A glutamate sits at the end of a short helix, just ahead of a loop rich in charged side chains. It belongs to a GAF domain-containing protein from a Planctomycetota bacterium, the target of this nanobody design. All structures and binding effects described here were computed, and none was measured.

Target: MILQANLPTYHAVEQFVLSTLCEAERLDTGSTPMFAMPLTRSGQVCGLLFEIQGPRRLRKQAVWTPEENRILFYDASGRRYLEARLSQGPGVSELRQRLGASTNAA

Starting nanobody: QVQLQESGGGLVQAGGSLRLSCAVSGIAISTADMYWYRQAPGKQRELVAIILKSGIIVYADSAKGRFTISRDNTKNTVYLQMDNLKPEDTAVYYCNAYKGSDRYWGQGTQVTVSS

Numbering runs sequentially along each chain, with no antibody scheme. Each round altered the baseline, the best nanobody so far, which at first had no reliably modelled position on the target.

Round 1 made p.Tyr59Asn in CDR2, and predicted binding was reduced. An aromatic ring gave way to a small amide, but neither version docked convincingly, so contacts could not explain the drop.

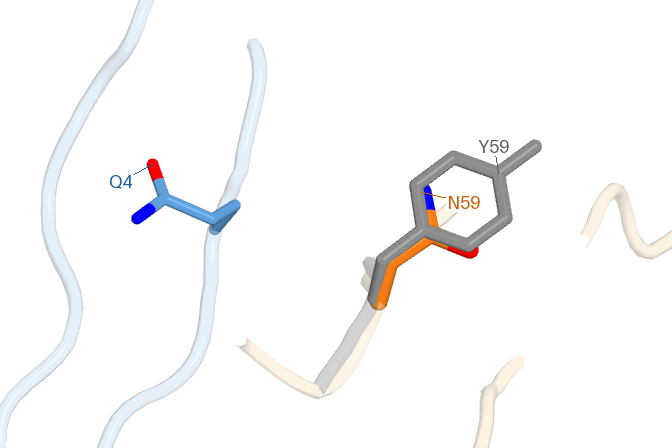
The p.Tyr59Asn change near target Gln4, with the old side chain gray, the new one orange and target residues blue. Dashes in these pictures mark polar contacts in a single prediction; the text counts only contacts that most of the models share.

In round 2, p.Leu52Asn, also in CDR2, decreased predicted affinity. This put a polar group in place of a hydrophobic one of similar size, and the placement stayed uncertain.

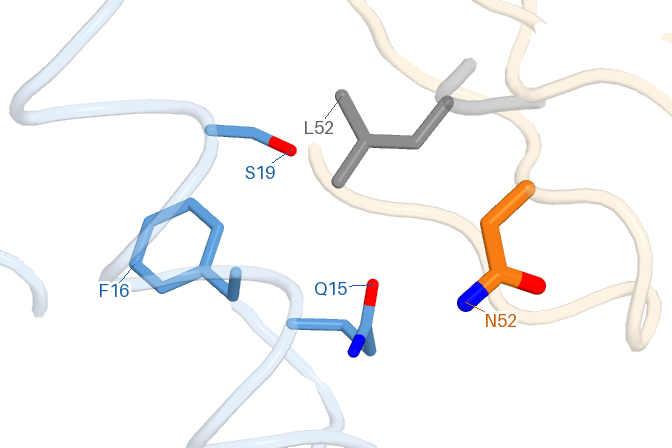
The p.Leu52Asn change with target Gln15, Phe16 and Ser19.

Round 3's p.Ile56Tyr was expected to reduce affinity. The bulkier ring in CDR2 yielded no dependable complex from which to read a cause.

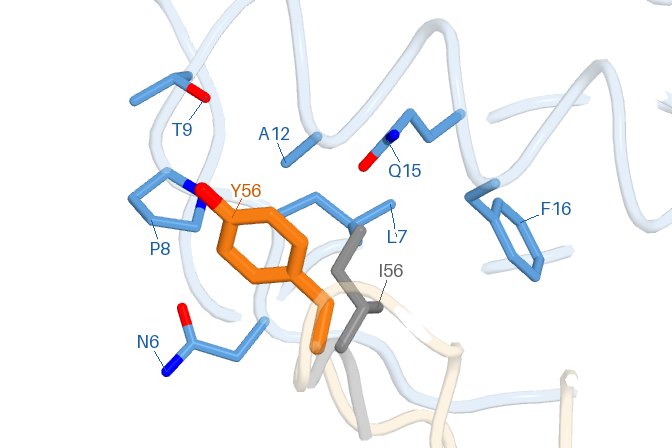
The p.Ile56Tyr change with target Leu7, Ala12, Gln15, Phe16 and nearby residues.

With p.Leu52Ser in round 4, predicted binding was reduced. Serine is small and polar, and the nanobody still lacked a credible position.

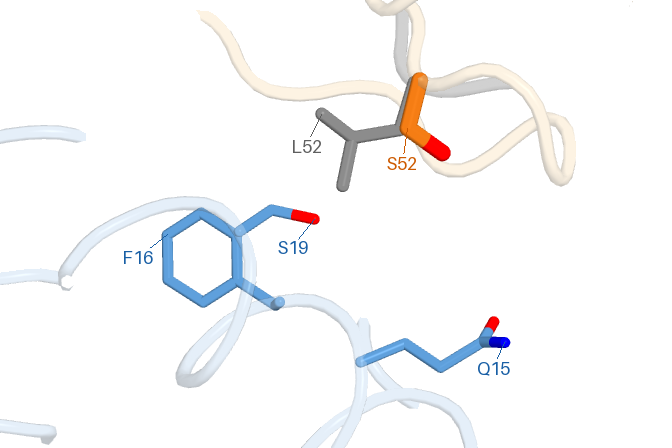
The p.Leu52Ser change beside target Gln15, Phe16 and Ser19.

Round 5 tried p.Leu52Gly, and predicted affinity decreased. Asparagine, serine and glycine all falling short suggested that position 52 needed hydrophobic bulk, though without a trustworthy complex this was tentative.

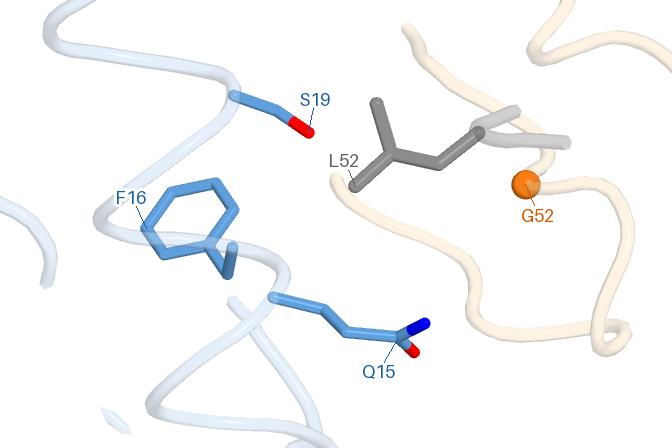
Target Gln15, Phe16 and Ser19 around p.Leu52Gly.

In round 6, p.Arg103Lys in CDR3 improved predicted binding. A well-defined complex appeared, in which Lys103 lay against the target's Glu23 and Arg26 and formed a salt bridge with Glu23. Its positive charge also sat close to that of Arg26, where lysine's compact tip may have fitted more easily than arginine's broad one. This became the baseline.

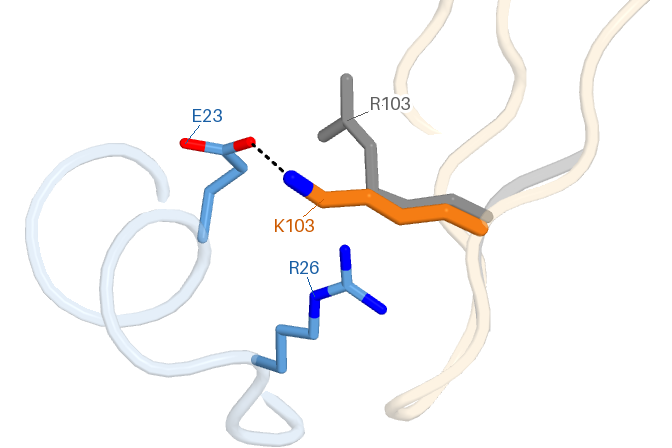
The p.Arg103Lys change with target Glu23 and Arg26.

Round 7 introduced p.Ile56Ser, which decreased predicted affinity. Ile56 had packed against the target's Leu7 and Ala12, whereas serine only grazed that area. Binder Ile57 gained a backbone hydrogen bond to target Asn6, but binder Tyr35, Leu52 and Tyr98 lost their packing on target Glu23, Ser19 and Arg26, respectively. Losing a hydrophobic support seemed to shift the whole interface.

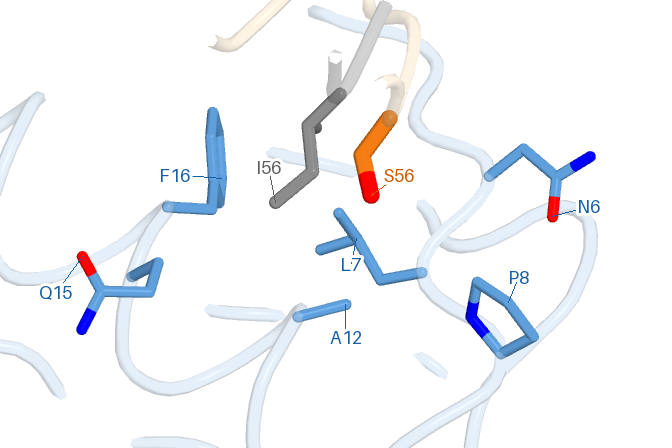
The p.Ile56Ser change with target Asn6, Leu7, Pro8, Ala12, Gln15 and Phe16.

Round 8 combined p.Asp33Thr + p.Lys53Leu + p.Tyr59Leu + p.Gly100Arg, and predicted binding was sharply reduced. In the baseline, Tyr59 had shared a backbone hydrogen bond with target Gln4. Binder Asp33 had brushed target Ser19, Lys53 had brushed Thr29, and Gly100 had brushed Leu27 and Asp28. Afterwards no reliable complex remained, and no single change could be blamed.

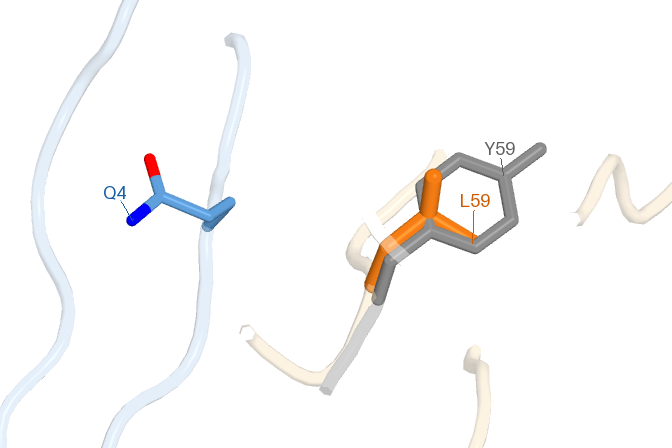
The p.Tyr59Leu change with target Gln4.

Round 9's p.Tyr35Phe, in CDR1, was expected to reduce affinity greatly. Tyr35 had rested on target Glu23, and removing just its hydroxyl left the docking uncertain. A polar tip may matter beside that acid, although the tyrosine had shown only packing there.

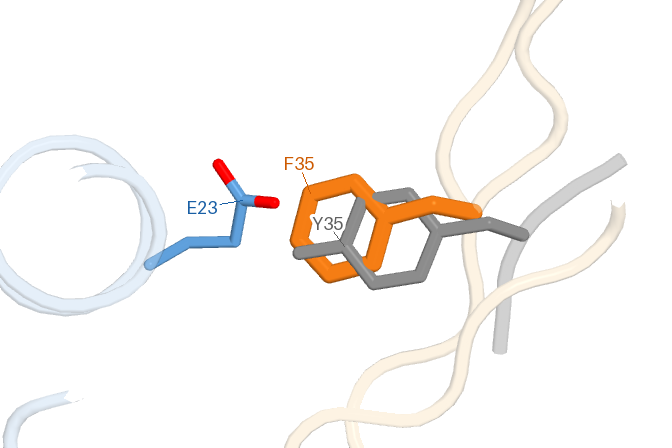
The p.Tyr35Phe change beside target Glu23.

After p.Ser54His in round 10, predicted binding was essentially unchanged. Histidine in this CDR2 position packed against target Gln15, which serine had hardly reached. The extra contact apparently added little, and Ser54 stayed.

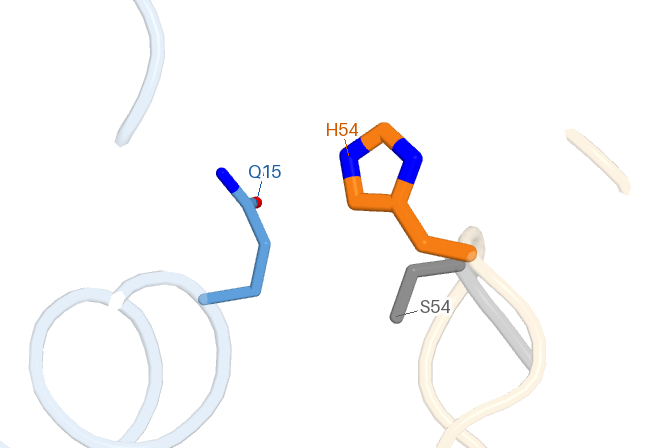
The p.Ser54His change with target Gln15.

Round 11 made p.Ile56His, and predicted affinity fell steeply. Isoleucine's packing on target Leu7 and Ala12 gave way to an unresolved complex. With tyrosine and serine also faring poorly, this nonpolar patch appeared to prefer an aliphatic side chain.

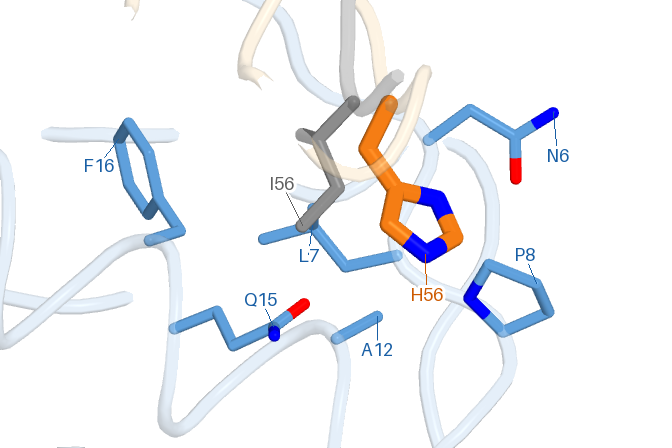
Target Asn6, Leu7, Pro8, Ala12, Gln15 and Phe16 around p.Ile56His.

In round 12, p.Tyr98Asn in CDR3 reduced predicted binding. Tyr98 had hydrogen-bonded to the target backbone at Cys22 and Leu27 while packing on Glu23 and Arg26. Asparagine, probably too short to span the gap, kept only a faint touch on Glu23, and binder Lys103 lost its packing on that glutamate.

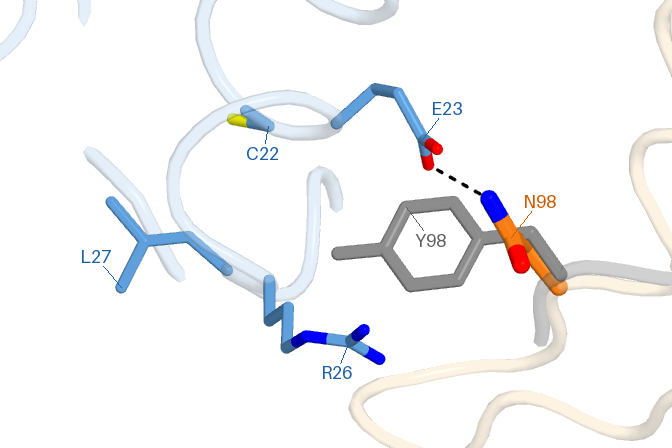
The p.Tyr98Asn change with target Cys22, Glu23, Arg26 and Leu27.

Round 13 brought p.Ser101Thr in CDR3, and predicted affinity increased. Serine had only skimmed target Arg26, but threonine settled against Arg26, Leu27 and Asp28. Its added methyl group plausibly filled space along the loop, and Thr101 joined the baseline.

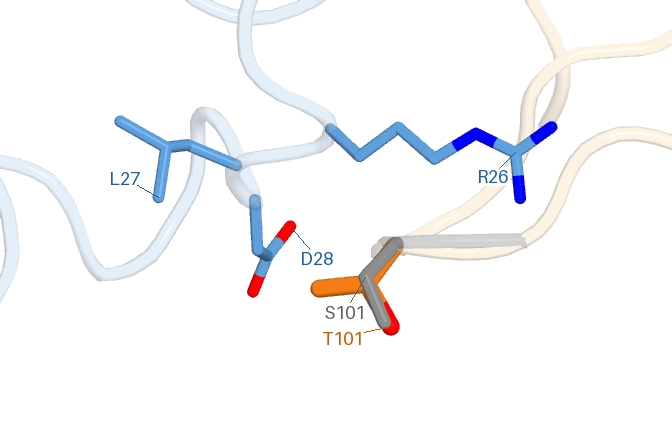
The p.Ser101Thr change with target Arg26, Leu27 and Asp28.

Round 14 tested p.Tyr98Lys, which was expected to reduce affinity. Lysine kept the packing on target Glu23 and the hydrogen bond to the Leu27 backbone, but lost tyrosine's contacts with Cys22 and Arg26. Binder Leu52 also came away from target Phe16. In this setting, a slender chain seemed an incomplete substitute for the ring.

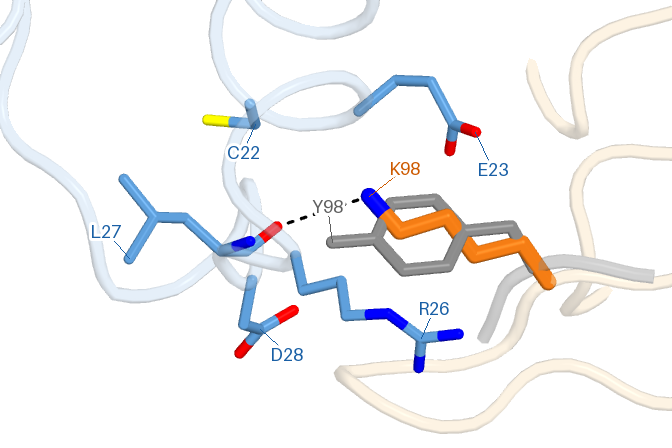
The p.Tyr98Lys change with target Cys22, Glu23, Arg26, Leu27 and Asp28.

With p.Gly100Arg alone in round 15, predicted binding was improved. Glycine in CDR3 had offered little to target Leu27 and Asp28, while arginine packed on Asp28 and formed a salt bridge with it. That charge pairing likely explained the gain, and Arg100 was carried forward. Its presence in round 8 showed how a combination can hide a useful change.

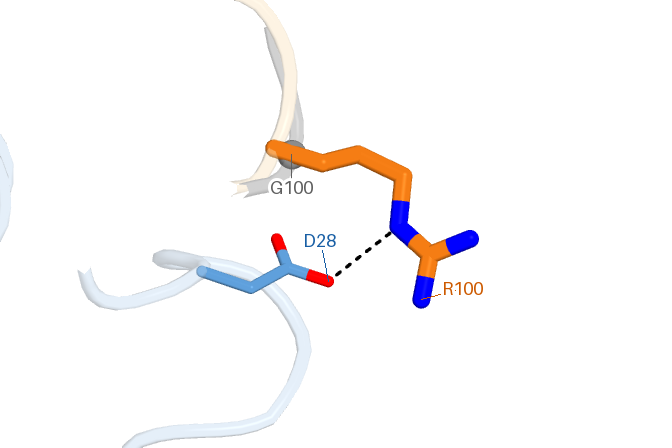
The p.Gly100Arg change beside target Asp28.

Round 16 repeated p.Tyr98Lys on the updated baseline, and predicted affinity decreased sharply. Tyrosine had packed on target Glu23 and Arg26 and bonded to the Leu27 backbone. Lysine bonded to the backbone of both Cys22 and Leu27 and stayed against Glu23, but again gave up Arg26, and binder Lys103 lost its packing on Glu23. The added hydrogen bond apparently did not offset the lost packing.

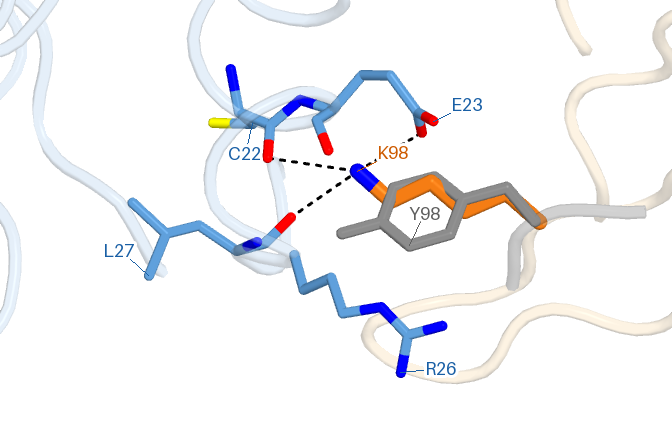
Target Cys22, Glu23, Arg26 and Leu27 around p.Tyr98Lys.

Round 17's p.Ser54Thr left predicted binding about the same. Like histidine, threonine turned a glancing contact with target Gln15 into packing without a clear benefit, so serine remained.

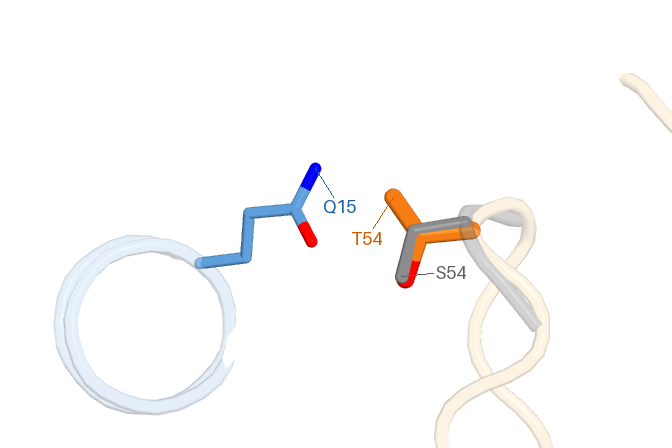
The p.Ser54Thr change with target Gln15.

Round 18 combined p.Tyr35Arg + p.Leu52Ile + p.Tyr98Lys + p.Thr101Ile, and predicted affinity increased. Arg35 kept tyrosine's packing on target Glu23 and added a hydrogen bond to Ser19. Ile52 lay on target Gln15 and Ser19, where leucine had lain on Phe16 and Ser19. Lys98 made the same contacts as in round 16, and Ile101 covered target Arg26 to Asp28 as threonine had.

Elsewhere, binder Asp33, Tyr37 and Lys53 gained hydrogen bonds to target Ser19, Glu23 and Thr29, respectively. Binder Ile56 left target Leu7, and Lys103 no longer sat close to the like charge of target Arg26. All four changes were kept, though none could be credited individually. Lys98 had twice lowered predicted binding alone, so its companions either altered its setting or outweighed its cost.

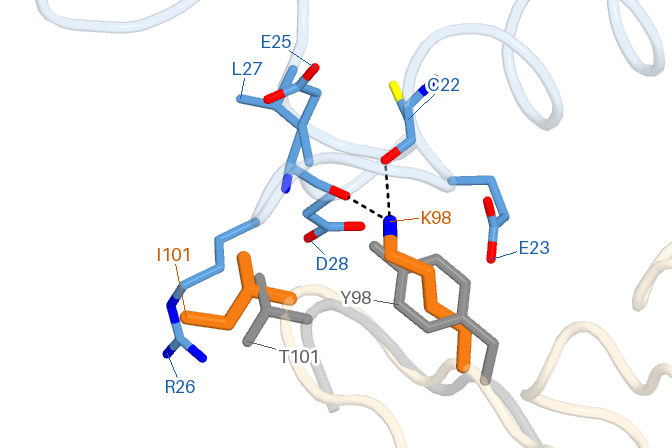
The p.Tyr98Lys and p.Thr101Ile changes with target Cys22, Glu23, Glu25, Arg26, Leu27 and Asp28.

That design was the best overall, with a confidently modelled interface and predicted binding far above the starting nanobody's. It carried p.Tyr35Arg + p.Leu52Ile + p.Tyr98Lys + p.Gly100Arg + p.Ser101Ile + p.Arg103Lys.

Final nanobody: QVQLQESGGGLVQAGGSLRLSCAVSGIAISTADMRWYRQAPGKQRELVAIIIKSGIIVYADSAKGRFTISRDNTKNTVYLQMDNLKPEDTAVYYCNAKKRIDKYWGQGTQVTVSS

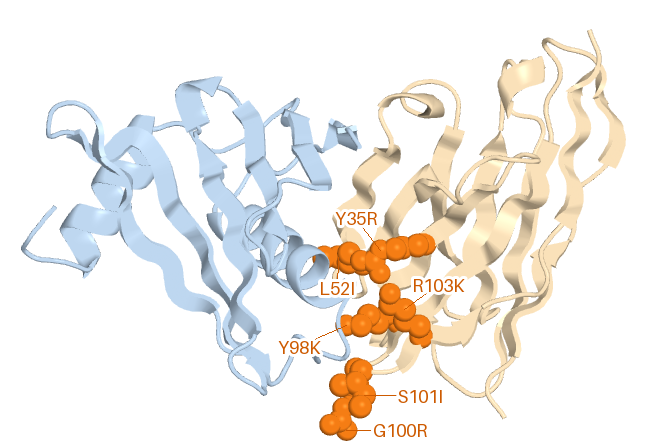
The final complex, with the target pale blue, the binder pale orange and side chains that differ from the start as orange spheres.

For this target, the predictions favored positive charge facing its acids, with binder Lys103 at Glu23 and Arg100 at Asp28, while binder Asp102 paired with target Arg26. They favored a branched side chain at position 101 against the loop, and long side chains with polar tips at 35 and 98. Tyrosine served at both of those, and arginine and lysine came out ahead only within a combination.

Along the target's helix, the models preferred aliphatic residues at binder positions 52 and 56, while 54 tolerated the alternatives tried. The target's opening strand was held by packing from binder Leu47, Val58 and Lys64, and by backbone hydrogen bonds from Tyr59 to target Gln4 and Asp61 to target Ile2, though these contacts were mostly untested. The predictions argued against small or polar residues at 52, serine or rings at 56, phenylalanine at 35, asparagine at 59 or 98, and lysine at 98 as a lone change.